The target is glutathione S-transferase from Passeriformes.

Target sequence: LFQQVPMVEIDGMKMVQTRAIANYISTKYNLYGKDLKERALIDMYVEGMFDLNELLMTYVIQPADKKEQHYANMMDKTENRYFPVFEKVLKDHGKDFLVGNQLSRADVQLLEIILMVEEWEPGILAKFPLLQVNEWAV

Starting binder sequence: GQKSILLKIKNFYKKIKKAFKKGKLEEFLKKLEEDDDDDDDEKAKVYYDKKSGSYLIIYESKDVILIFFLDKYGHIQLFLLPLKN

Modelled complex:
Amino acid sequence: LFQQVPMVEIDGMKMVQTRAIANYISTKYNLYGKDLKERALIDMYVEGMFDLNELLMTYVIQPADKKEQHYANMMDKTENRYFPVFEKVLKDHGKDFLVGNQLSRADVQLLEIILMVEEWEPGILAKFPLLQVNEWAV
Amino acid sequence: GQKSILLKIKNFYKKIKKAFKKGKLEEFLKKLEEDDDDDDDEKAKVYYDKKSGSYLIIYESKDVILIFFLDKYGHIQLFLLPLKN
């Protein structure tokens, strides 16, 4: 049944297929909001997360003389552009989840990014207590 | 509950990353796949793509199927498939 998981050999193709599969599964299994408003919020947050994820993932392919600049830029964007948005979303709603007080694909995607960023910069969440509770997965 | 799904994701993510960083990824994945009857009722299937150097790890528990795509740089993309309802 799952032998045909669409993991592809090309990074660009895999990312596109991964998004399509995530969207399909989220819709099929009620992880994609209860209505169009919630779906729009989920899509908006997930697209922001994809943008950040791409920035983070390209670090390893940067030329050696650009790695420090890229690292500084990606951590600046994480701390000052992306994480403040998600922290505010959680704060404004007083909820454990980004959308609809219910687990959605946005929460799974956020967890992926938090785990990756913390690995590189363990202190990055100091200003984001609600994101630190993503340990909320615990 | 739904928070326990996120915990399962986090725990497995950390195990994979730890094995990758220690240079023990293949050993870990081989052991993981060879354990047919895990105490936690959990199974894993591992597929390797030689062209990209990537692994697809399909981890099944009683509640969910977790799909981890691990590229040659150690980056993990997460994918969730609920088994019920």
């Amino acid at each position: 049944l799952f032998q045909q998981v669409p993991m592809v050999e090309i990074d660009g193709m895999k990312m596109v297929q991964t998004r399509a599969i995530a969207n399909y599964i989220s819709t099929k299994y009620n992880l994609y909001g209860k209505d169009l408003k919630e779906r729009a919020l989920i899509d908006m947050y997930v697209e922001g997360m994809f943008d950040l994820n791409e920035l983070l993932m390209t670090y390893v392919i940067q030329p050696a003389d650009k790695k420090e600049q890229h690292y500084a830029n990606m951590m600046d964007k994480t701390e000052n552009r992306y994480f403040p948005v998600f922290e505010k979303v959680l704060k404004d709603h007083g909820k454990d989840f980004l959308v609809g007080n219910q687990l959605s694909r946005a929460d799974v995607q956020l967890l992926e990014i938090i785990l990756m960023v913390e690995e590189w910069e363990p202190g990055i969440l100091a200003k984001f207590p609600l994101l630190q509770v993503n340990e909320w997965a615990v | 509950g739904q928070k326990s799904i996120l915990l399962k994701i986090k725990n497995f993510y950390k195990k994979i990353k730890k094995a990758f960083k220690k240079g023990k990824l293949e050993e870990f994945l081989k052991k993981l796949e060879e354990d047919d009857d895990d105490d936690d009722d959990e199974k894993a299937k591992v597929y390797y793509d030689k062209k990209s150097g990537s692994y697809l790890i399909i981890y099944e528990s009683k509640d969910v199927i977790l799909i981890f795509f691990l590229d040659k740089y150690g980056h993990i993309q997460l994918f969730l498939l609920p088994l019920k309802n």

All structures here are predicted, and each effect on binding is a computational judgment of the modelled interface, not a measurement.

## Variant 1: two strand positions

F69W + L78H leaves computed binding about level with the starting design, which remains the template. Binder Trp69 keeps target Lys14 and trades Met7 for Val5, while binder His78 retains the backbone hydrogen bond to target Glu112 and reaches Thr18 and Phe50. The binder shifts, giving up contacts with target Ile21, Ile25 and Tyr29, so gains and losses may cancel.

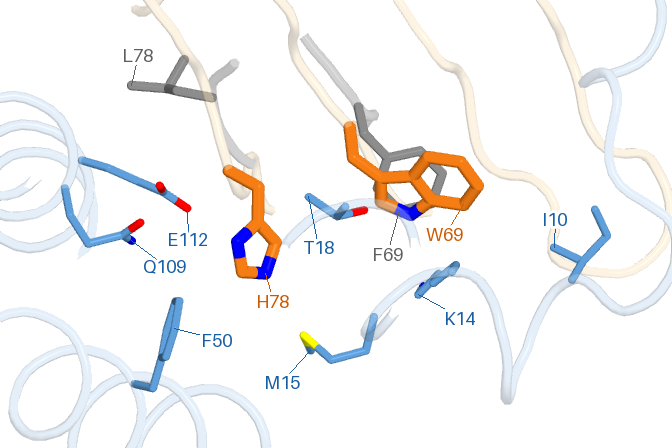
L78H and F69W near target Lys14, Thr18, Phe50 and Glu112, with old side chains gray, new ones orange and target residues blue. Only one of the repeated predictions is pictured each time, with dashes for its possible hydrogen bonds; the text counts only contacts that most of the models share.

## Variant 2: position 6

L6F is predicted to be tolerated, without improving on the template. In the binder's first helix, Leu6 lies against target Leu103, Leu111 and Trp136. Phenylalanine preserves the nonpolar contact with the leucines but loses Trp136, and binder Lys3 parts from target Asp96.

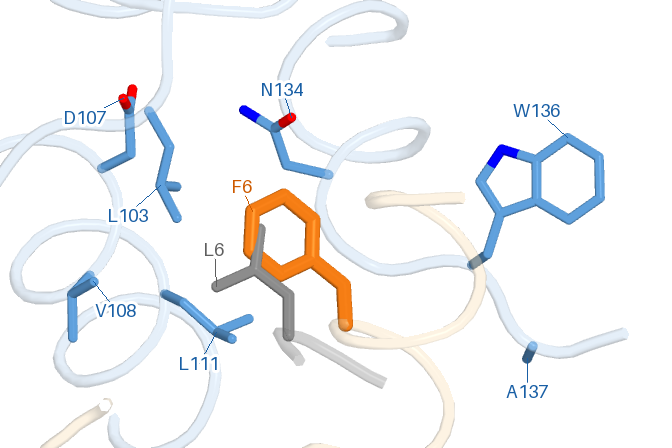
L6F beside target Leu103, Leu111 and Trp136.

## Variant 3: a pair of tryptophans

Y73W + H75W ranks about the same and is set aside. In a binder loop, Tyr73 touches target Val60, whereas Trp73 finds no lasting partner. On the adjoining strand, Trp75 covers target Met57 and Val60 as histidine does, so the extra bulk appears to add little.

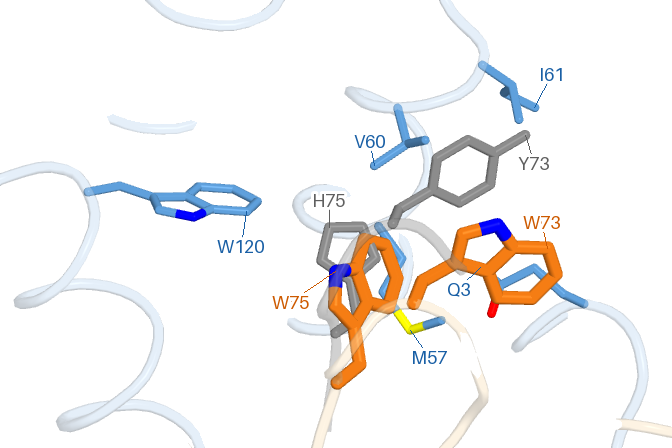
H75W and Y73W near target Met57, Val60 and Ile61.

## Variant 4: helix and strand

With K17H + H75I, computed binding hardly moves, and the template stands. Binder His17 replaces a salt bridge to target Glu119 with a hydrogen bond and close contact. Binder Ile75 keeps target Met57 and exchanges Val60 for another nonpolar partner, Met116.

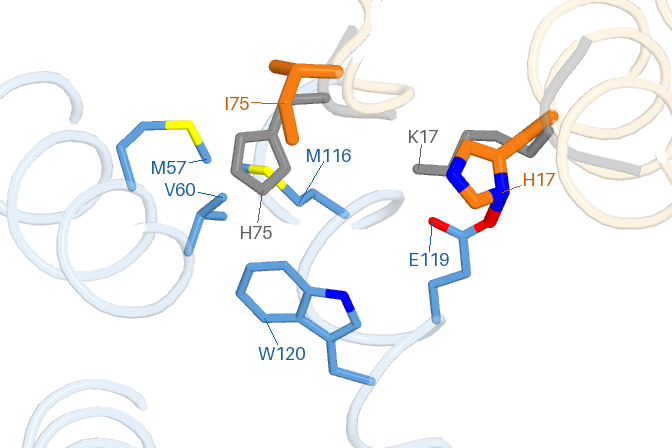
H75I and K17H near target Met57, Val60, Met116 and Glu119.

## Variant 5: position 21

K21R makes no appreciable difference to predicted binding and is not adopted. Lys21, on the binder's first helix, forms a salt bridge with target Glu119, which the arginine only grazes. That bridge therefore seems dispensable here.

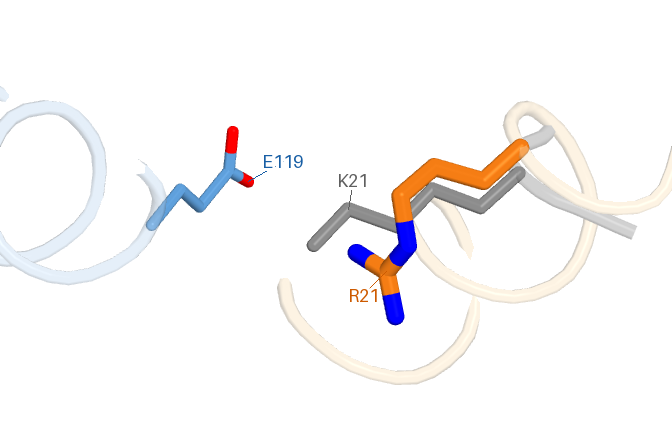
K21R beside target Glu119.

## Variant 6: position 10

K10W is predicted to be neutral, so the template is unchanged. Binder Lys10 touches target Leu115 and Ala137 and pairs with Glu135. Tryptophan cannot form that salt bridge, but it keeps Leu115 and reaches Val133, perhaps compensating with nonpolar contact.

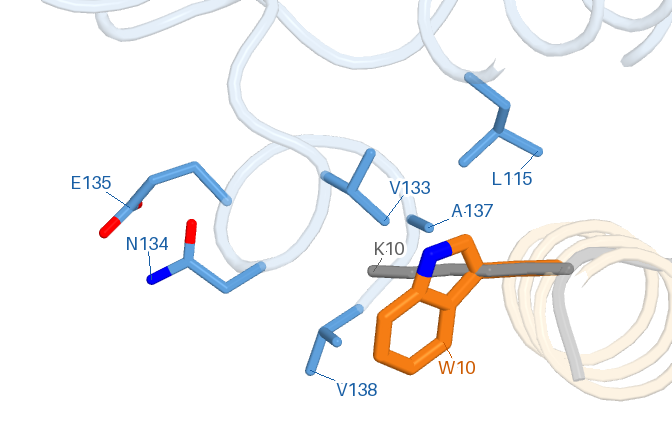
K10W among target Leu115, Val133, Glu135 and Ala137.

## Variant 7: three helix positions and a strand

I5Y + Y13K + K14W + L56W ranks worse and is dropped. In the template, binder Ile5 and Lys14 only brush the target, Tyr13 rests on target Leu115, and Leu56 meets target Val5 and Met7. The variant cannot be placed reliably on the target, so contacts cannot show which change is responsible.

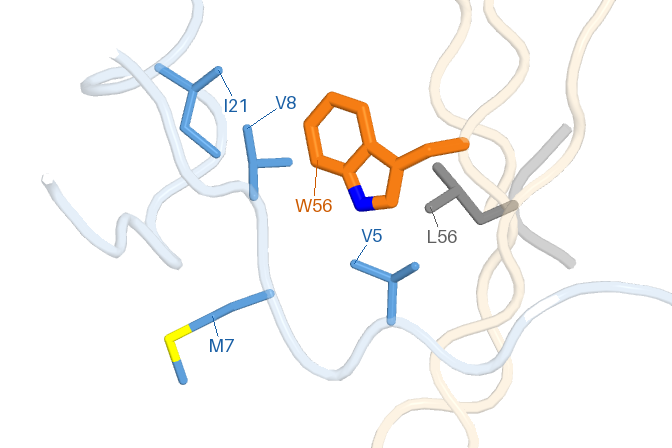
L56W near target Val5, Met7 and Ile21.

## Variant 8: position 17

K17R is predicted to boost binding greatly, and this variant becomes the template. Both lysine and arginine form a salt bridge from the binder's first helix to target Glu119. Arginine's flat guanidinium group can offer a carboxylate paired hydrogen bonds, which may give a better fit. The binder also shifts, losing strand contacts with target Val5, Met7 and Lys14, so the contacts alone do not explain the size of the gain.

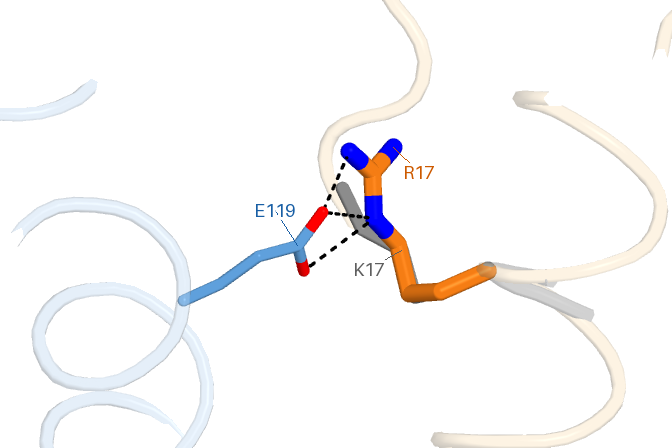
K17R beside target Glu119.

## Variant 9: position 75

Computed binding goes down with H75Q, and histidine stays. Binder Gln75 still touches target Met57 but lets go of Val60. Isoleucine also lost Val60 in variant 4, yet gained Met116 and was tolerated. A plausible reading is that this nonpolar patch prefers a ring or hydrophobic side chain to a flexible amide.

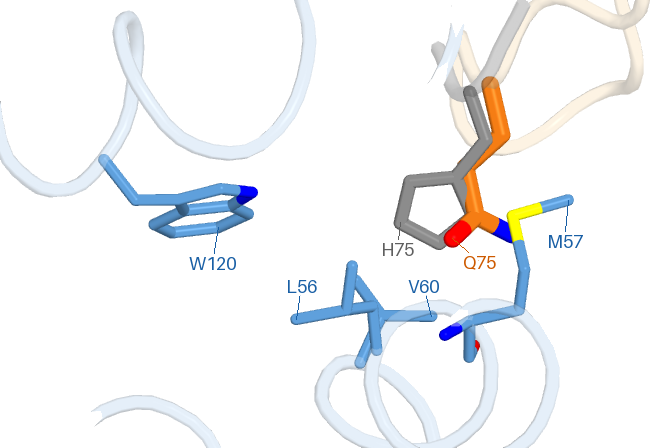
H75Q near target Met57 and Val60.

## Variant 10: position 84

K84N ranks level with the template and is not kept. Neither side chain at this loop position near the binder's C terminus makes a persistent target contact, consistent with the lack of effect.

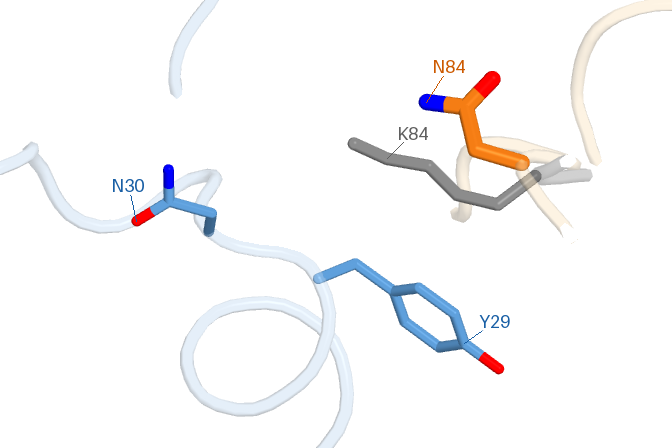
K84N near target Tyr29 and Asn30.

## Variant 11: two helix and two strand positions

K10E + Y13F + Y47H + L78M is predicted to diminish binding and is discarded. Binder Glu10 and Phe13 keep target Leu115 and add Val133 and Met116, respectively. Binder Met78 preserves the backbone bond to target Glu112, while His47 loses a marginal contact with target Val8. These contacts do not explain the decline, although Glu10 brings negative charge toward an acidic region.

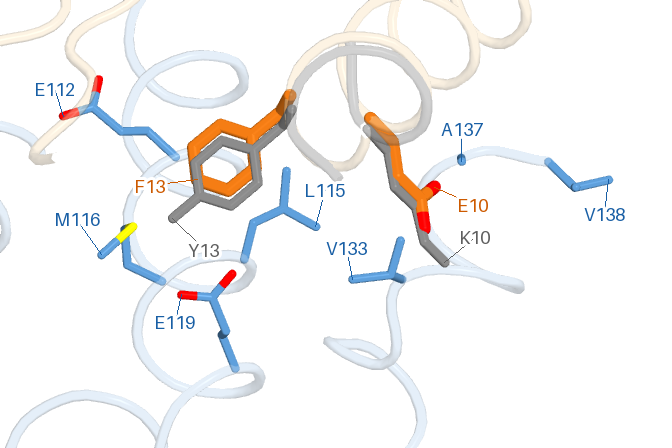
K10E and Y13F near target Leu115, Met116, Glu119 and Val133.

## Variant 12: along the first helix

K3R + L6V + I9D + Y13F ranks far worse, and the template is retained. No dependable bound arrangement emerges. In the template, binder Lys3 pairs with target Asp96, while Leu6, Ile9 and Tyr13 cover the target's Leu103, Leu111 and Leu115. Shrinking Leu6 and charging Ile9 could disrupt this hydrophobic face, but neither change is tested alone.

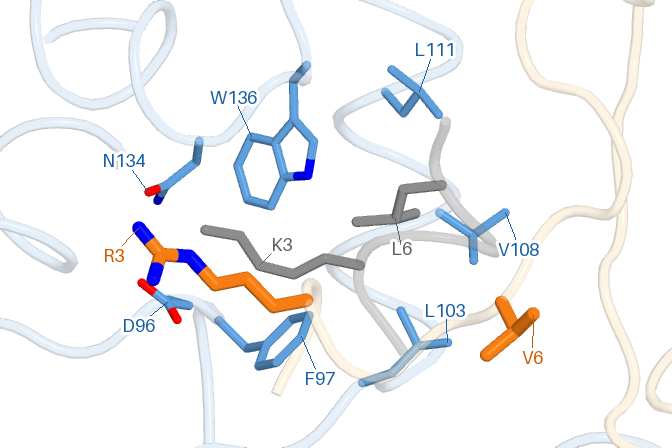
K3R and L6V, laid onto the template's pose, near target Asp96, Leu103, Leu111 and Trp136.

## Variant 13: positions 78 and 80

L78K + L80I is predicted to be very damaging and goes no further. Binder Lys78 maintains the backbone bond to target Glu112 but forms no salt bridge with it. Binder Leu80 sits against target Leu103 and Val108, whereas Ile80 makes only glancing contacts. Either an unpaired charge or looser packing could account for the loss.

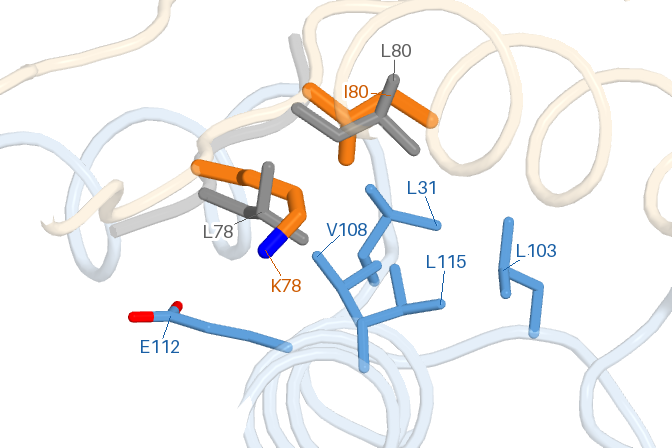
L80I and L78K near target Leu103, Val108 and Glu112.

## Variant 14: both ends of the binder

K10R + R17T + H75Q + L78I lowers computed binding and is not carried forward. Binder Arg10 and Gln75 gain hydrogen bonds to the target backbone at Glu135 and Met57, respectively, and Ile78 reaches target Val108. However, binder Thr17 reduces the salt bridge with target Glu119 to a hydrogen bond. Giving up Arg17 and His75 probably outweighs the additions, given variants 8 and 9.

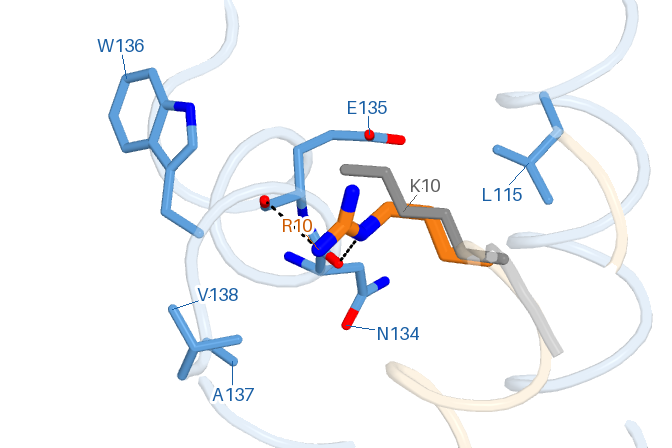
K10R near target Leu115 and Glu135.

## Variant 15: positions 9 and 71

Computed binding goes down sharply with I9E + D71N, so the template stays. Binder position 71 only skims target Met57 before and after. Binder Ile9 touches target Leu111, and Glu9 puts a carboxylate against both Leu111 and Val108. The backbone bond from binder Leu78 to target Glu112 also disappears. Charge on a nonpolar surface is the likelier cause, in keeping with variant 12, though it is not isolated.

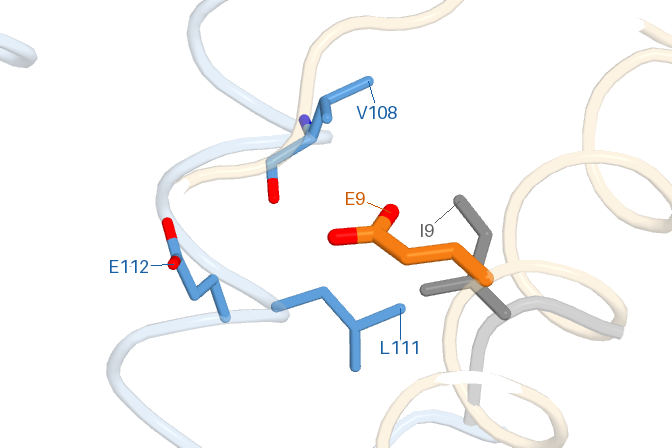
I9E beside target Val108, Leu111 and Glu112.

## Variant 16: two isoleucines

L78I + L81I is predicted to be advantageous and supplies the new template. Binder Ile78 keeps the backbone bond to target Glu112 and adds Val108, while position 81 moves from target Ile25 to Tyr29. Beta-branched residues suit strands and may steady this one. L78I also appeared in the lower-ranking variant 14, so the credit belongs to the pair.

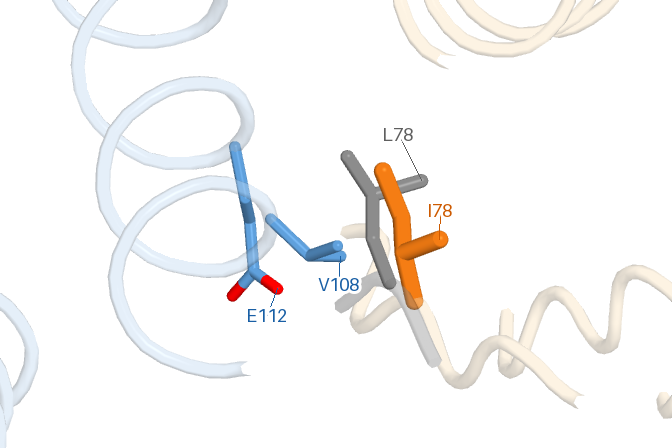
L78I beside target Val108 and Glu112.

## Variant 17: helix, strands and strand end

K21R + F69Y + F79Y + P82Q ranks better, and all four changes enter the template. Binder Arg21 maintains the salt bridge to target Glu119, and Tyr69 meets target Thr18 where phenylalanine had no regular partner. Binder Tyr79 retains only target Ala22, and Gln82 releases target Tyr29 and Leu31. As the binder shifts, its Lys3 gains target Phe97 and its Gln77 gains target Met57. K21R alone was neutral on an earlier template, and no single change can be credited.

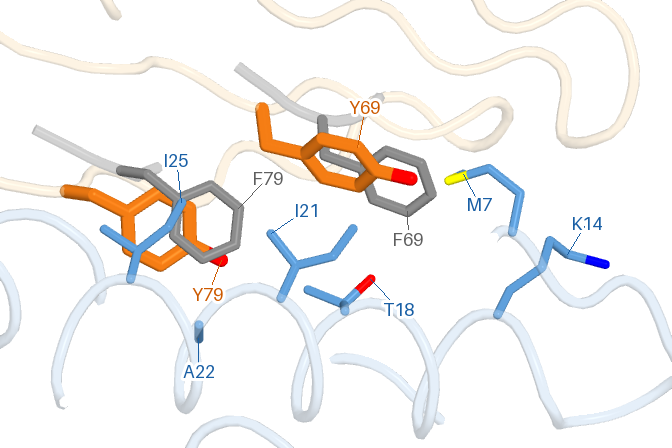
F79Y and F69Y near target Thr18, Ile21, Ala22 and Ile25.

## Variant 18: position 52

S52H has essentially no effect on computed binding and is left out. This binder loop position makes no sustained contact with the target as either serine or histidine.

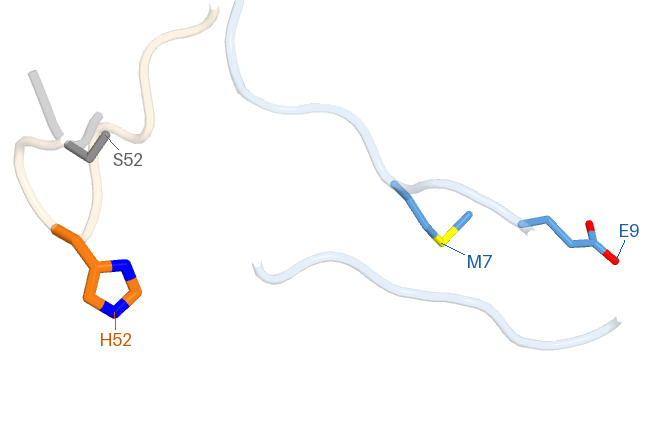
S52H near target Met7 and Glu9.

## The resulting design

The best design overall is variant 17, which carries K17R + K21R + F69Y + L78I + F79Y + L81I + P82Q. Its interface is predicted with confidence, and it ranks far better than the starting design.

Final binder sequence: GQKSILLKIKNFYKKIRKAFRKGKLEEFLKKLEEDDDDDDDEKAKVYYDKKSGSYLIIYESKDVILIFYLDKYGHIQIYLIQLKN

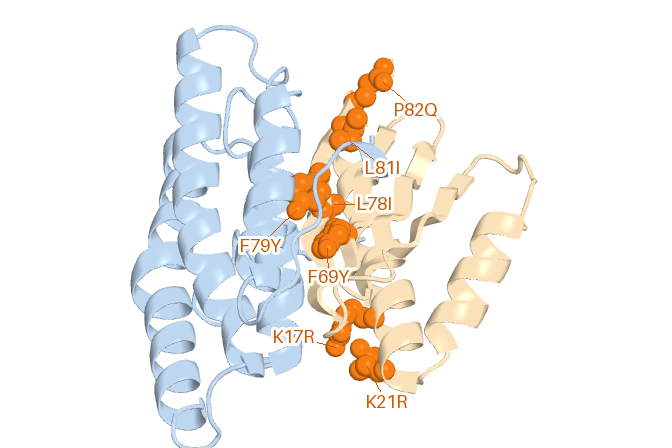
The whole final complex, with the target pale blue, the binder pale orange and side chains that differ from the start as orange spheres.

## What the target wants

The predictions favor a binder helix whose Leu6, Ile9 and Tyr13 cover target Leu103, Val108, Leu111 and Leu115. Positive charges flank this hydrophobic face: binder Lys3 pairs with target Asp96, and Arg17 and Arg21 with target Glu119. Arginine at position 17 is the clearest single gain.

They also favor a binder strand with a backbone hydrogen bond from position 78 to target Glu112, and nonpolar Ile78, Leu80 and Ile81 against target Val108 and Ile25. Binder position 75 suits a ring or hydrophobic side chain beside target Met57.

The predictions disfavor glutamine at binder position 75 and, on evidence from combined changes, acids at position 9 and the pairing of Lys78 with Ile80. Larger aromatics at positions 6, 10, 73 and 75 bring no computed advantage, nor do the loop changes at 52 and 84.